Interviewer: The target is a phage protein from Pseudomonadota: MQKLTLDYIKSLIVNADYQRFGDALTVCVLTLKNGFTVTGESACINKADFDADIGQKIAYDNAVEKIWQLEGYLAVQRKYEAAL

The starting nanobody, numbered sequentially along its chain, is: QVQLVESGGGSVQAGGSLRLSCAASGQTFIIRALGWFRQAPGKEREGVAALFVASGLTYYADSVKGRFTVSLDNAKNTVYLQMNSLKPEDTALYYCAAARVLSYRPLSPESYDYWGQGTQVTVSA

Structure prediction before any mutation:
Amino acid sequence: MQKLTLDYIKSLIVNADYQRFGDALTVCVLTLKNGFTVTGESACINKADFDADIGQKIAYDNAVEKIWQLEGYLAVQRKYEAAL
Amino acid sequence: QVQLVESGGGSVQAGGSLRLSCAASGQTFIIRALGWFRQAPGKEREGVAALFVASGLTYYADSVKGRFTVSLDNAKNTVYLQMNSLKPEDTALYYCAAARVLSYRPLSPESYDYWGQGTQVTVSA
């Protein structure tokens, strides 16, 4: 079984879309090779700290975290099935 | 609870390189961001580099961009700081830090929850 790596996780992403709602909320939508999508969000509590680039990076990071969880589940499921 | 232990400090001549390591132990699954900070005598602690764990995205202070690289080995729970083209002004006590929550200020000490004891880096002219 191949070990999950960040390079592999990033290789699954074919598109990233961003939408800002006001000065506080950034949403990232990642589209994967298989057409599945995940979202990540960033909410800036203090408007004075808002930075659009950082907001996109936090939202992206939160979306990538979901891909890690999905791929982690798949790896464990495949190992389980192989031992049946 | 997370414990952080830095290593790899030492003395080097200007233009040289060092690689710092920071081993994390304890409840490492709660860590969302890792950072490197430094403090020279008589100065405030300043952020050097930061890394968001899930994405691997990085931030650097302007003074170190292009010379320093932060990286993470998730399997070993170890974050590294590769420091190239070192200058005398890089001399400082270097700290590793970890955060449970991502921040809009990733190079601010206030964004971090856990701290190591530090490792000394000395760069001679």
């Amino acid at each position: 079984m191949q070990k999950l790596t960040l390079d592999y996780i990033k290789s699954l992403i074919v598109n990233a879309d961003y939408q800002r709602f006001g000065d506080a909320l950034t949403v990232c939508v990642l589209t994967l090779k298989n057409g599945f999508t995940v979202t990540g969000e960033s909410a800036c509590i203090n408007k004075a700290d808002f930075d659009a680039d950082i907001g996109q990076k936090i939202a992206y990071d939160n979306a990538v975290e979901k891909i890690w969880q999905l791929e982690g589940y798949l790896a464990v499921q495949r190992k389980y099935e192989a031992a049946l | 609870q997370v414990q952080l232990v830095e290593s790899g400090g030492g003395s080097v001549q200007a233009g040289g390189s060092l690689r710092l390591s920071c081993a994390a132990s304890g409840q490492t699954f709660i860590i969302r961001a890792l950072g490197w900070f430094r403090q020279a005598p008589g100065k405030e602690r300043e952020g050097v580099a930061a890394l968001f764990v899930a994405s691997g995205l990085t931030y650097y202070a302007d003074s170190v961009k292009g010379r320093f690289t932060v990286s993470l080995d998730n399997a070993k729970n170890t974050v590294y700081l590769q420091m190239n083209s070192l200058k005398p002004e890089d001399t400082a006590l270097y700290y590793c830090a970890a955060a449970r929550v991502l921040s809009y200020r990733p190079l601010s000490p206030e964004s971090y929850d856990y701290w190591g004891q530090g490792t000394q880096v000395t760069v001679s002219a």

Designer: The structures and binding effects here are all computed predictions, not measurements.

Interviewer: The first trial gives the binder glutamate in place of Phe52, in CDR2, and tryptophan in place of Ser103, in CDR3. Phe52 rests against the target's Lys57, Ile58 and Asp61, while Ser103 only grazes its Ile54 and Ile58. How does this variant stack up against the starting design?

Designer: Far behind it in predicted binding, and no reliable pose emerges. Glutamate may be repelled by the target's Asp61, or tryptophan may be too bulky, but the effects can't be separated. The starting sequence remains the working design.

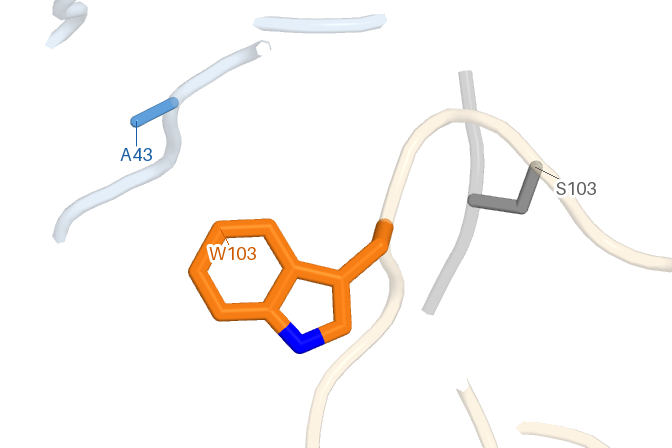
Tryptophan in place of Ser103 is shown near target Ala43, with the old side chain gray, the new one orange and the target blue. In every panel, a dashed line is a polar contact in that particular model; the text goes by what most predictions agree on, which may be fewer bonds.

Interviewer: Take serine in place of Phe52, removing the ring from that same patch of target helix. What's your best estimate: does it strengthen, weaken or preserve binding?

Designer: It weakens it, by this estimate. Serine hydrogen-bonds to the target's Asp61, but the ring's packing is gone, and the binder's Arg32 loses its salt bridge to Asp61 and its hydrogen bond to target Asn62. The new bond apparently can't make up for that.

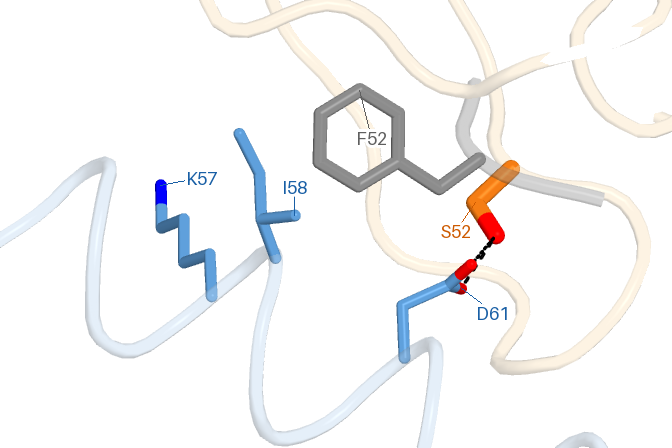
Serine in place of Phe52 is shown with target Lys57, Ile58 and Asp61.

Interviewer: Phe52 touches the target's acidic Asp61. Would you expect lysine in its place to destabilise the complex?

Designer: Yes, the complex is predicted to be greatly destabilised, with no dependable pose. The site also includes the target's Lys57 and Ile58, so a positive charge probably meets both a like charge and a greasy surface.

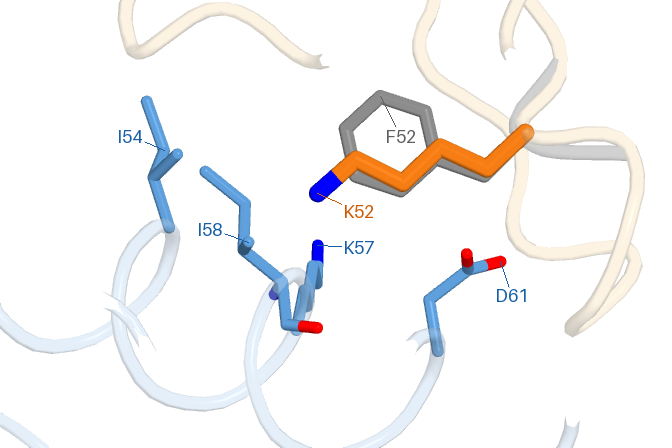
Lysine in place of Phe52 is laid onto the working design's pose, beside target Ile54, Lys57, Ile58 and Asp61.

Interviewer: In CDR3, Tyr104 hydrogen-bonds to the target's Ser42 and nestles among its Cys44, Phe50, Asp51, Ile54, Gly55 and Ile58. If we put isoleucine in place of Tyr104, do we lose affinity?

Designer: Yes, predicted affinity falls sharply. Isoleucine touches only the target's Ile54. It is hydrophobic, but seems too short and the wrong shape to span this pocket, and it has no hydroxyl to offer Ser42.

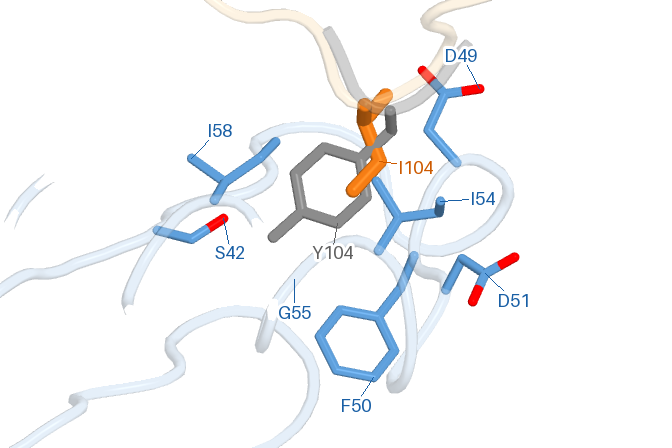
Isoleucine in place of Tyr104 is shown with target Ser42, Asp49, Phe50, Asp51, Ile54, Gly55 and Ile58.

Interviewer: How's binding affected by arginine in place of Phe52, the ring lying over the target's Lys57, Ile58 and Asp61?

Designer: Very negatively, in the prediction, and there's no trustworthy pose to inspect. As with lysine, I infer that a long, charged side chain is a poor substitute for a nonpolar ring here.

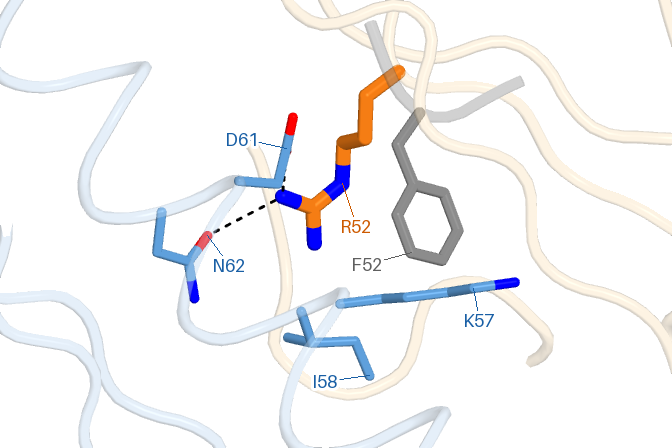
Arginine in place of Phe52 is shown with target Lys57, Ile58, Asp61 and Asn62.

Interviewer: Arg100, in CDR3, has no lasting contact with the target. Tighter or looser binding with aspartate in its place?

Designer: Tighter, as modelled, so Asp100 joins the working design. It makes no lasting contact either, though the binder's Arg32 now leans on target Glu65, and Tyr104 on target Ser42. The charge reversal might influence how the loop sits, but the contacts don't establish a cause.

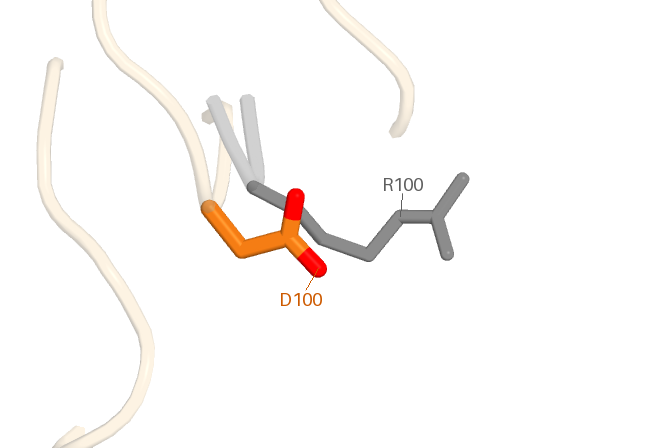
Aspartate in place of Arg100 is shown, with no target residue close enough to draw.

Interviewer: Next come threonine in place of Tyr59, in CDR2, and phenylalanine in place of Leu102, in CDR3. Tyr59 touches the target's Lys57, and Leu102 its Ile58 and Asp61. How does the pair stack up against the working design?

Designer: Roughly level in predicted binding, and neither mutation is kept. Phe102 meets the same partners as leucine, while Thr59 only brushes the target's Ile54 and Lys57. Among other shifts, the binder's Thr58 gains a backbone hydrogen bond to Lys57, so small gains and losses may cancel.

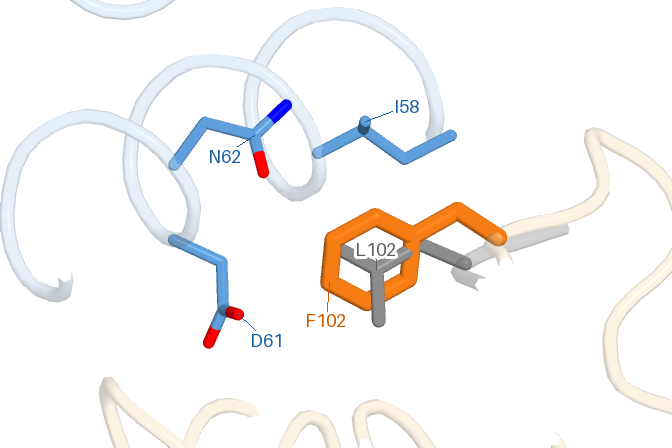
Phenylalanine in place of Leu102 is shown with target Ile58, Asp61 and Asn62.

Interviewer: What's your estimate for lysine in place of Tyr104, which spans the target's pocket from Ser42 to Ile58? Does it strengthen, weaken or preserve binding?

Designer: It weakens it, by this estimate. Lysine lies against the target's Cys44, Ile54 and Ile58 but makes no bond to Ser42. The binder's Pro106 gains contact with Ile54, while Arg105 loses its packing against target Asp49. Lysine's carbon chain probably replaces only part of the ring's surface.

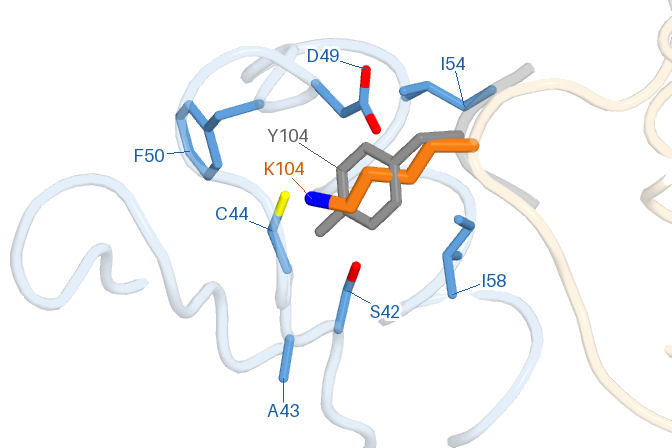
Lysine in place of Tyr104 is shown with target Ser42, Ala43, Cys44, Asp49, Phe50, Ile54 and Ile58.

Interviewer: Ser55, in CDR2, sits against the target's Tyr60 and Asp61, with backbone and side-chain hydrogen bonds to the latter. Would you expect tyrosine in place of Ser55 to destabilise the complex?

Designer: Yes, severe destabilisation is predicted, and the variant finds no convincing pose. The loop runs close to the target helix here, so there is probably no room for a ring.

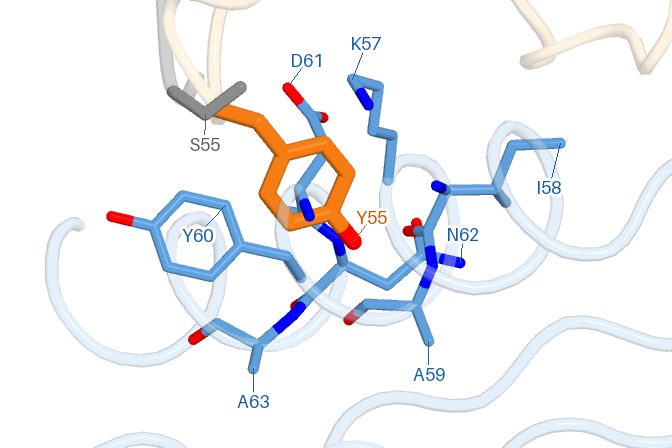
Tyrosine in place of Ser55 is laid onto the working design's pose, beside target residues Lys57 through Ala63.

Interviewer: If we put proline in place of Phe52, facing the target's Lys57, Ile58 and Asp61, do we lose affinity?

Designer: Yes, computed affinity falls. Proline reaches only Asp61, and the binder's Tyr104 loses touch with target Asp51. Being nonpolar seems insufficient without phenylalanine's reach, and proline may also constrain the backbone.

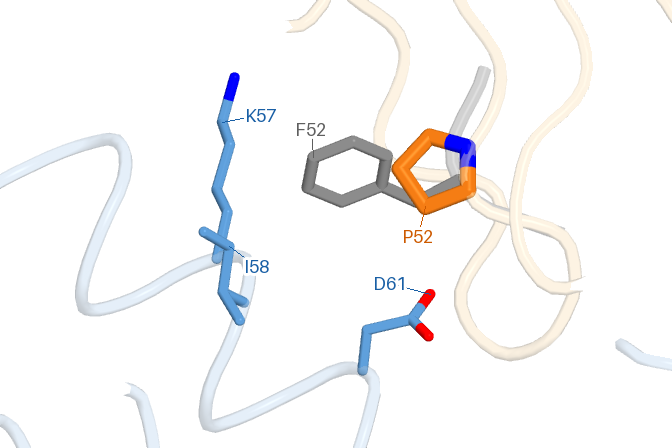
Proline in place of Phe52 is shown with target Lys57, Ile58 and Asp61.

Interviewer: Val53, in CDR2, just skims the target's Asp61, whereas the binder's Tyr104 fills the pocket beside target Ser42. How's binding affected by isoleucine in place of Val53 with leucine in place of Tyr104?

Designer: Negatively, by the prediction. Ile53 is as marginal as valine. Leu104 keeps the target's Cys44, Asp49, Ile54 and Ile58 but loses Ser42, Phe50, Asp51 and Gly55. Those losses are a plausible cause, though this trial isolates neither mutation.

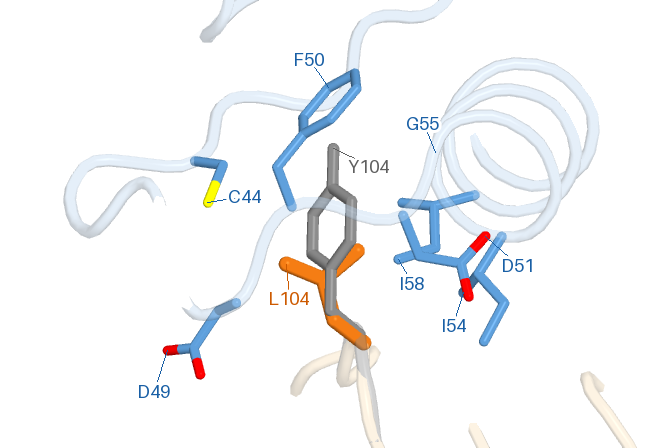
Leucine in place of Tyr104 is shown with target Cys44, Asp49, Phe50, Asp51, Ile54, Gly55 and Ile58.

Interviewer: Arg32, in CDR1, forms a salt bridge with the target's Asp61, hydrogen-bonds to its Asn62 and touches its Glu65. Tighter or looser with lysine in place of Arg32 and asparagine in place of the pocket-filling Tyr104?

Designer: Looser, as modelled. Lys32 pairs with the target's Glu65, giving up Asp61 and Asn62, and Asn104 touches only target Ile54. Lysine lacks arginine's spread of hydrogen-bond donors and asparagine lacks tyrosine's surface, so either could contribute.

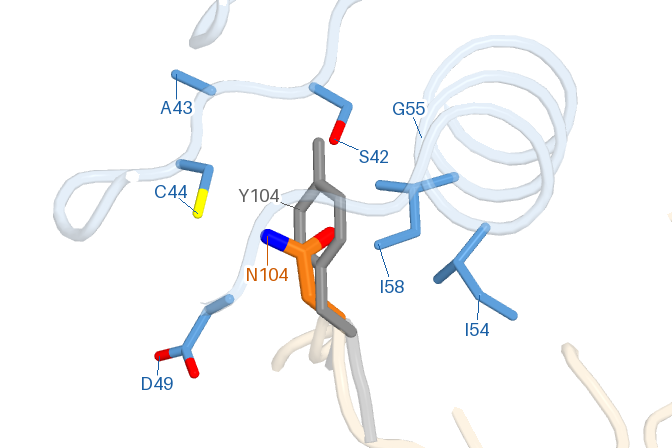
Asparagine in place of Tyr104 is shown with target Ser42, Ala43, Cys44, Asp49, Ile54, Gly55 and Ile58.

Interviewer: Now take alanine in place of Ser55 and threonine in place of Leu57, both in CDR2. The serine contacts the target's Tyr60 and Asp61, and the leucine its Lys57. How does this stack up against the working design?

Designer: Ahead of it in predicted binding, so both are carried forward with Asp100. Ala55 gives up the hydroxyl's bond to Asp61 but keeps the backbone one, and adds a backbone bond to target Lys10 and packing against target Val64. Thr57 still meets Lys57, although the binder's Tyr59 no longer does. A methyl group may suit this snug spot, but the credit belongs to the pair.

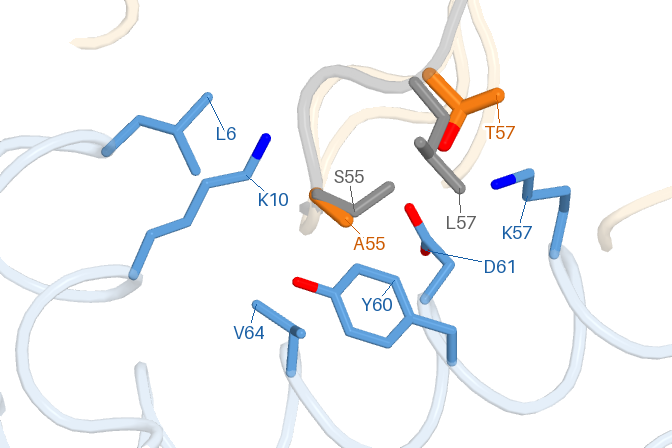
Alanine in place of Ser55 and threonine in place of Leu57 are shown with target Leu6, Lys10, Lys57, Tyr60, Asp61 and Val64.

Interviewer: Phenylalanine in place of Tyr104 keeps the ring and drops the hydroxyl that bonds to the target's Ser42. Would you estimate that it strengthens, weakens or preserves binding?

Designer: It weakens it, by this estimate. The ring retains most of its neighbours and gains target Asp49, but loses Ser42 and Asp51. CDR2's contacts shift too, with Phe52 trading the target's Ile58 and Asp61 for Ile54. The hydroxyl may therefore help position the whole binder.

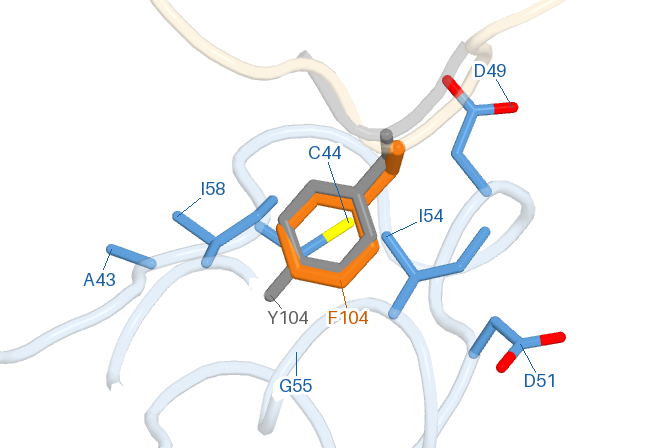
Phenylalanine in place of Tyr104 is shown with target Ala43, Cys44, Asp49, Asp51, Ile54, Gly55 and Ile58.

Interviewer: The binder's Leu102 rests on target Ile58 and Asp61, next to Tyr104's pocket. Would you expect phenylalanine in place of Leu102, with valine in place of Tyr104, to destabilise the complex?

Designer: Yes, I'd expect it to be much less stable, and no credible pose appears. Phe102 is tolerated in the earlier pairing, which makes valine the likelier cause, without proving it. Like isoleucine, valine branches close to the backbone and probably leaves much of the pocket empty.

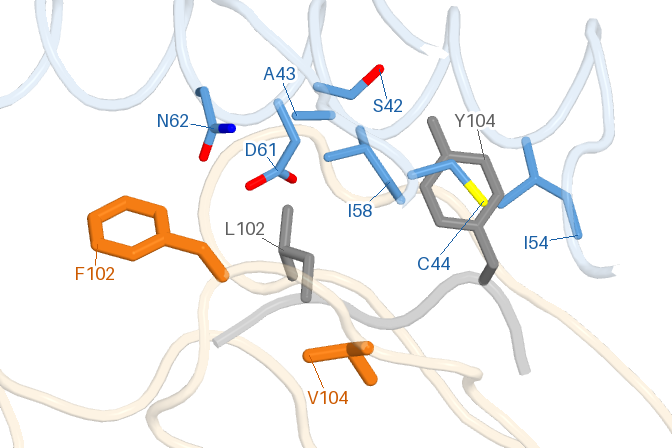
Valine in place of Tyr104 and phenylalanine in place of Leu102 are laid onto the working design's pose, near target Ser42, Cys44, Ile54, Ile58 and Asp61.

Interviewer: Ala33, in CDR1, has no consistent contact with the target. If we put serine in its place, do we lose affinity?

Designer: No, predicted affinity stays about the same. Serine doesn't engage the target either, so its small hydroxyl probably changes little. The working design keeps alanine.

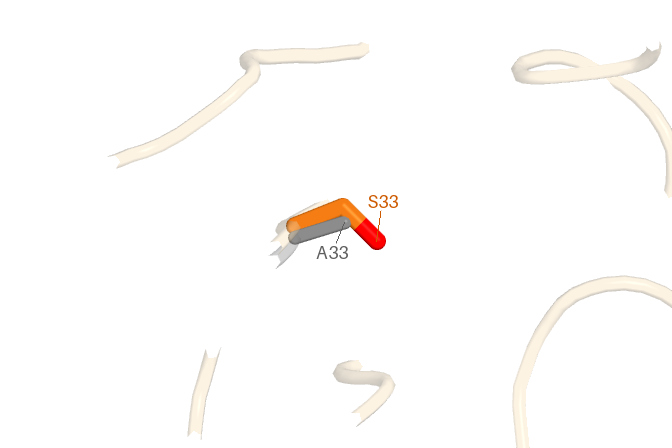
Serine in place of Ala33 is shown, with no target residue near enough to draw.

Interviewer: Val101, in CDR3, also lacks a steady partner on the target. How's binding affected by arginine in place of Val101?

Designer: Positively, in the prediction, and the mutation is kept. Arg101 finds no steady partner itself, though the binder's Tyr59 now rests on target Ile54. The contacts don't really explain the gain. Nor does net charge alone, since removing a positive charge next door is also favored.

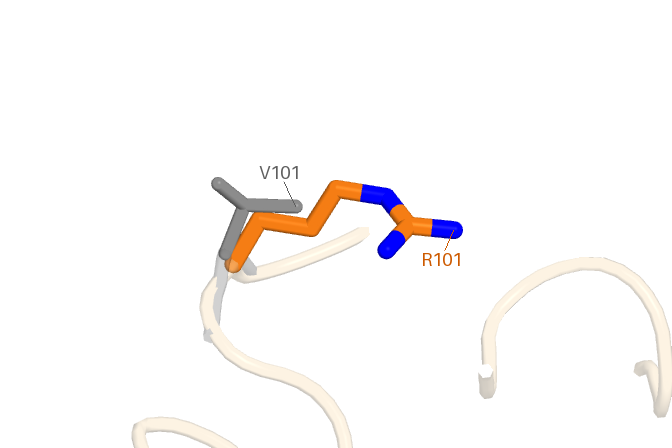
Arginine in place of Val101 is shown, with no target residue close enough to draw.

Interviewer: Which design comes out best overall?

Designer: The one carrying Ala55, Thr57, Asp100 and Arg101. It has a confidently modelled interface and is predicted to bind far better than the start.

Its sequence is: QVQLVESGGGSVQAGGSLRLSCAASGQTFIIRALGWFRQAPGKEREGVAALFVAAGTTYYADSVKGRFTVSLDNAKNTVYLQMNSLKPEDTALYYCAAADRLSYRPLSPESYDYWGQGTQVTVSA

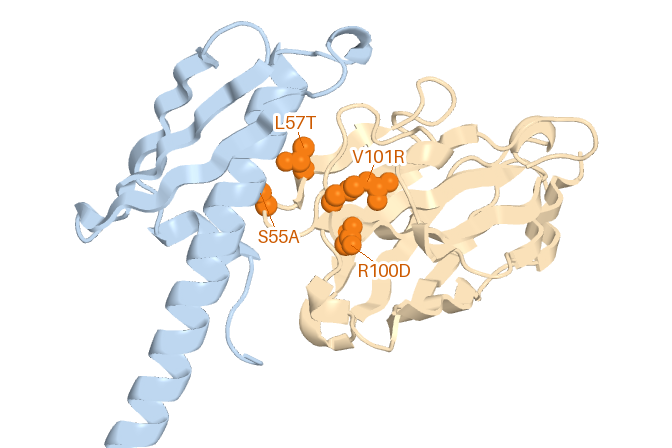
The whole final complex is shown with the target pale blue, the binder pale orange and the side chains that differ from the start as orange spheres.

Interviewer: So what does this target want from a binder?

Designer: The predictions favor two aromatic anchors. Tyrosine at binder position 104 lays its ring among the target's Cys44, Phe50, Ile54 and Ile58 and offers its hydroxyl to Ser42. Phenylalanine at 52 covers the target's Lys57, Ile58 and Asp61. Around them, the binder's Arg32 pairs with target Asp61, Arg105 with target Asp49, and Leu102 adds hydrophobic contact with target Ile58.

Small residues at binder positions 54 and 55 appear to let CDR2 approach closely enough for backbone hydrogen bonds with the target's Lys10, Asp61 and Trp68. The binder's Ala55 and Thr57 are favored as a pair, while Asp100 and Arg101 seem to help indirectly. The predictions argue against charged or small residues at 52, a bulky ring at 55, and every replacement tried for Tyr104, even phenylalanine.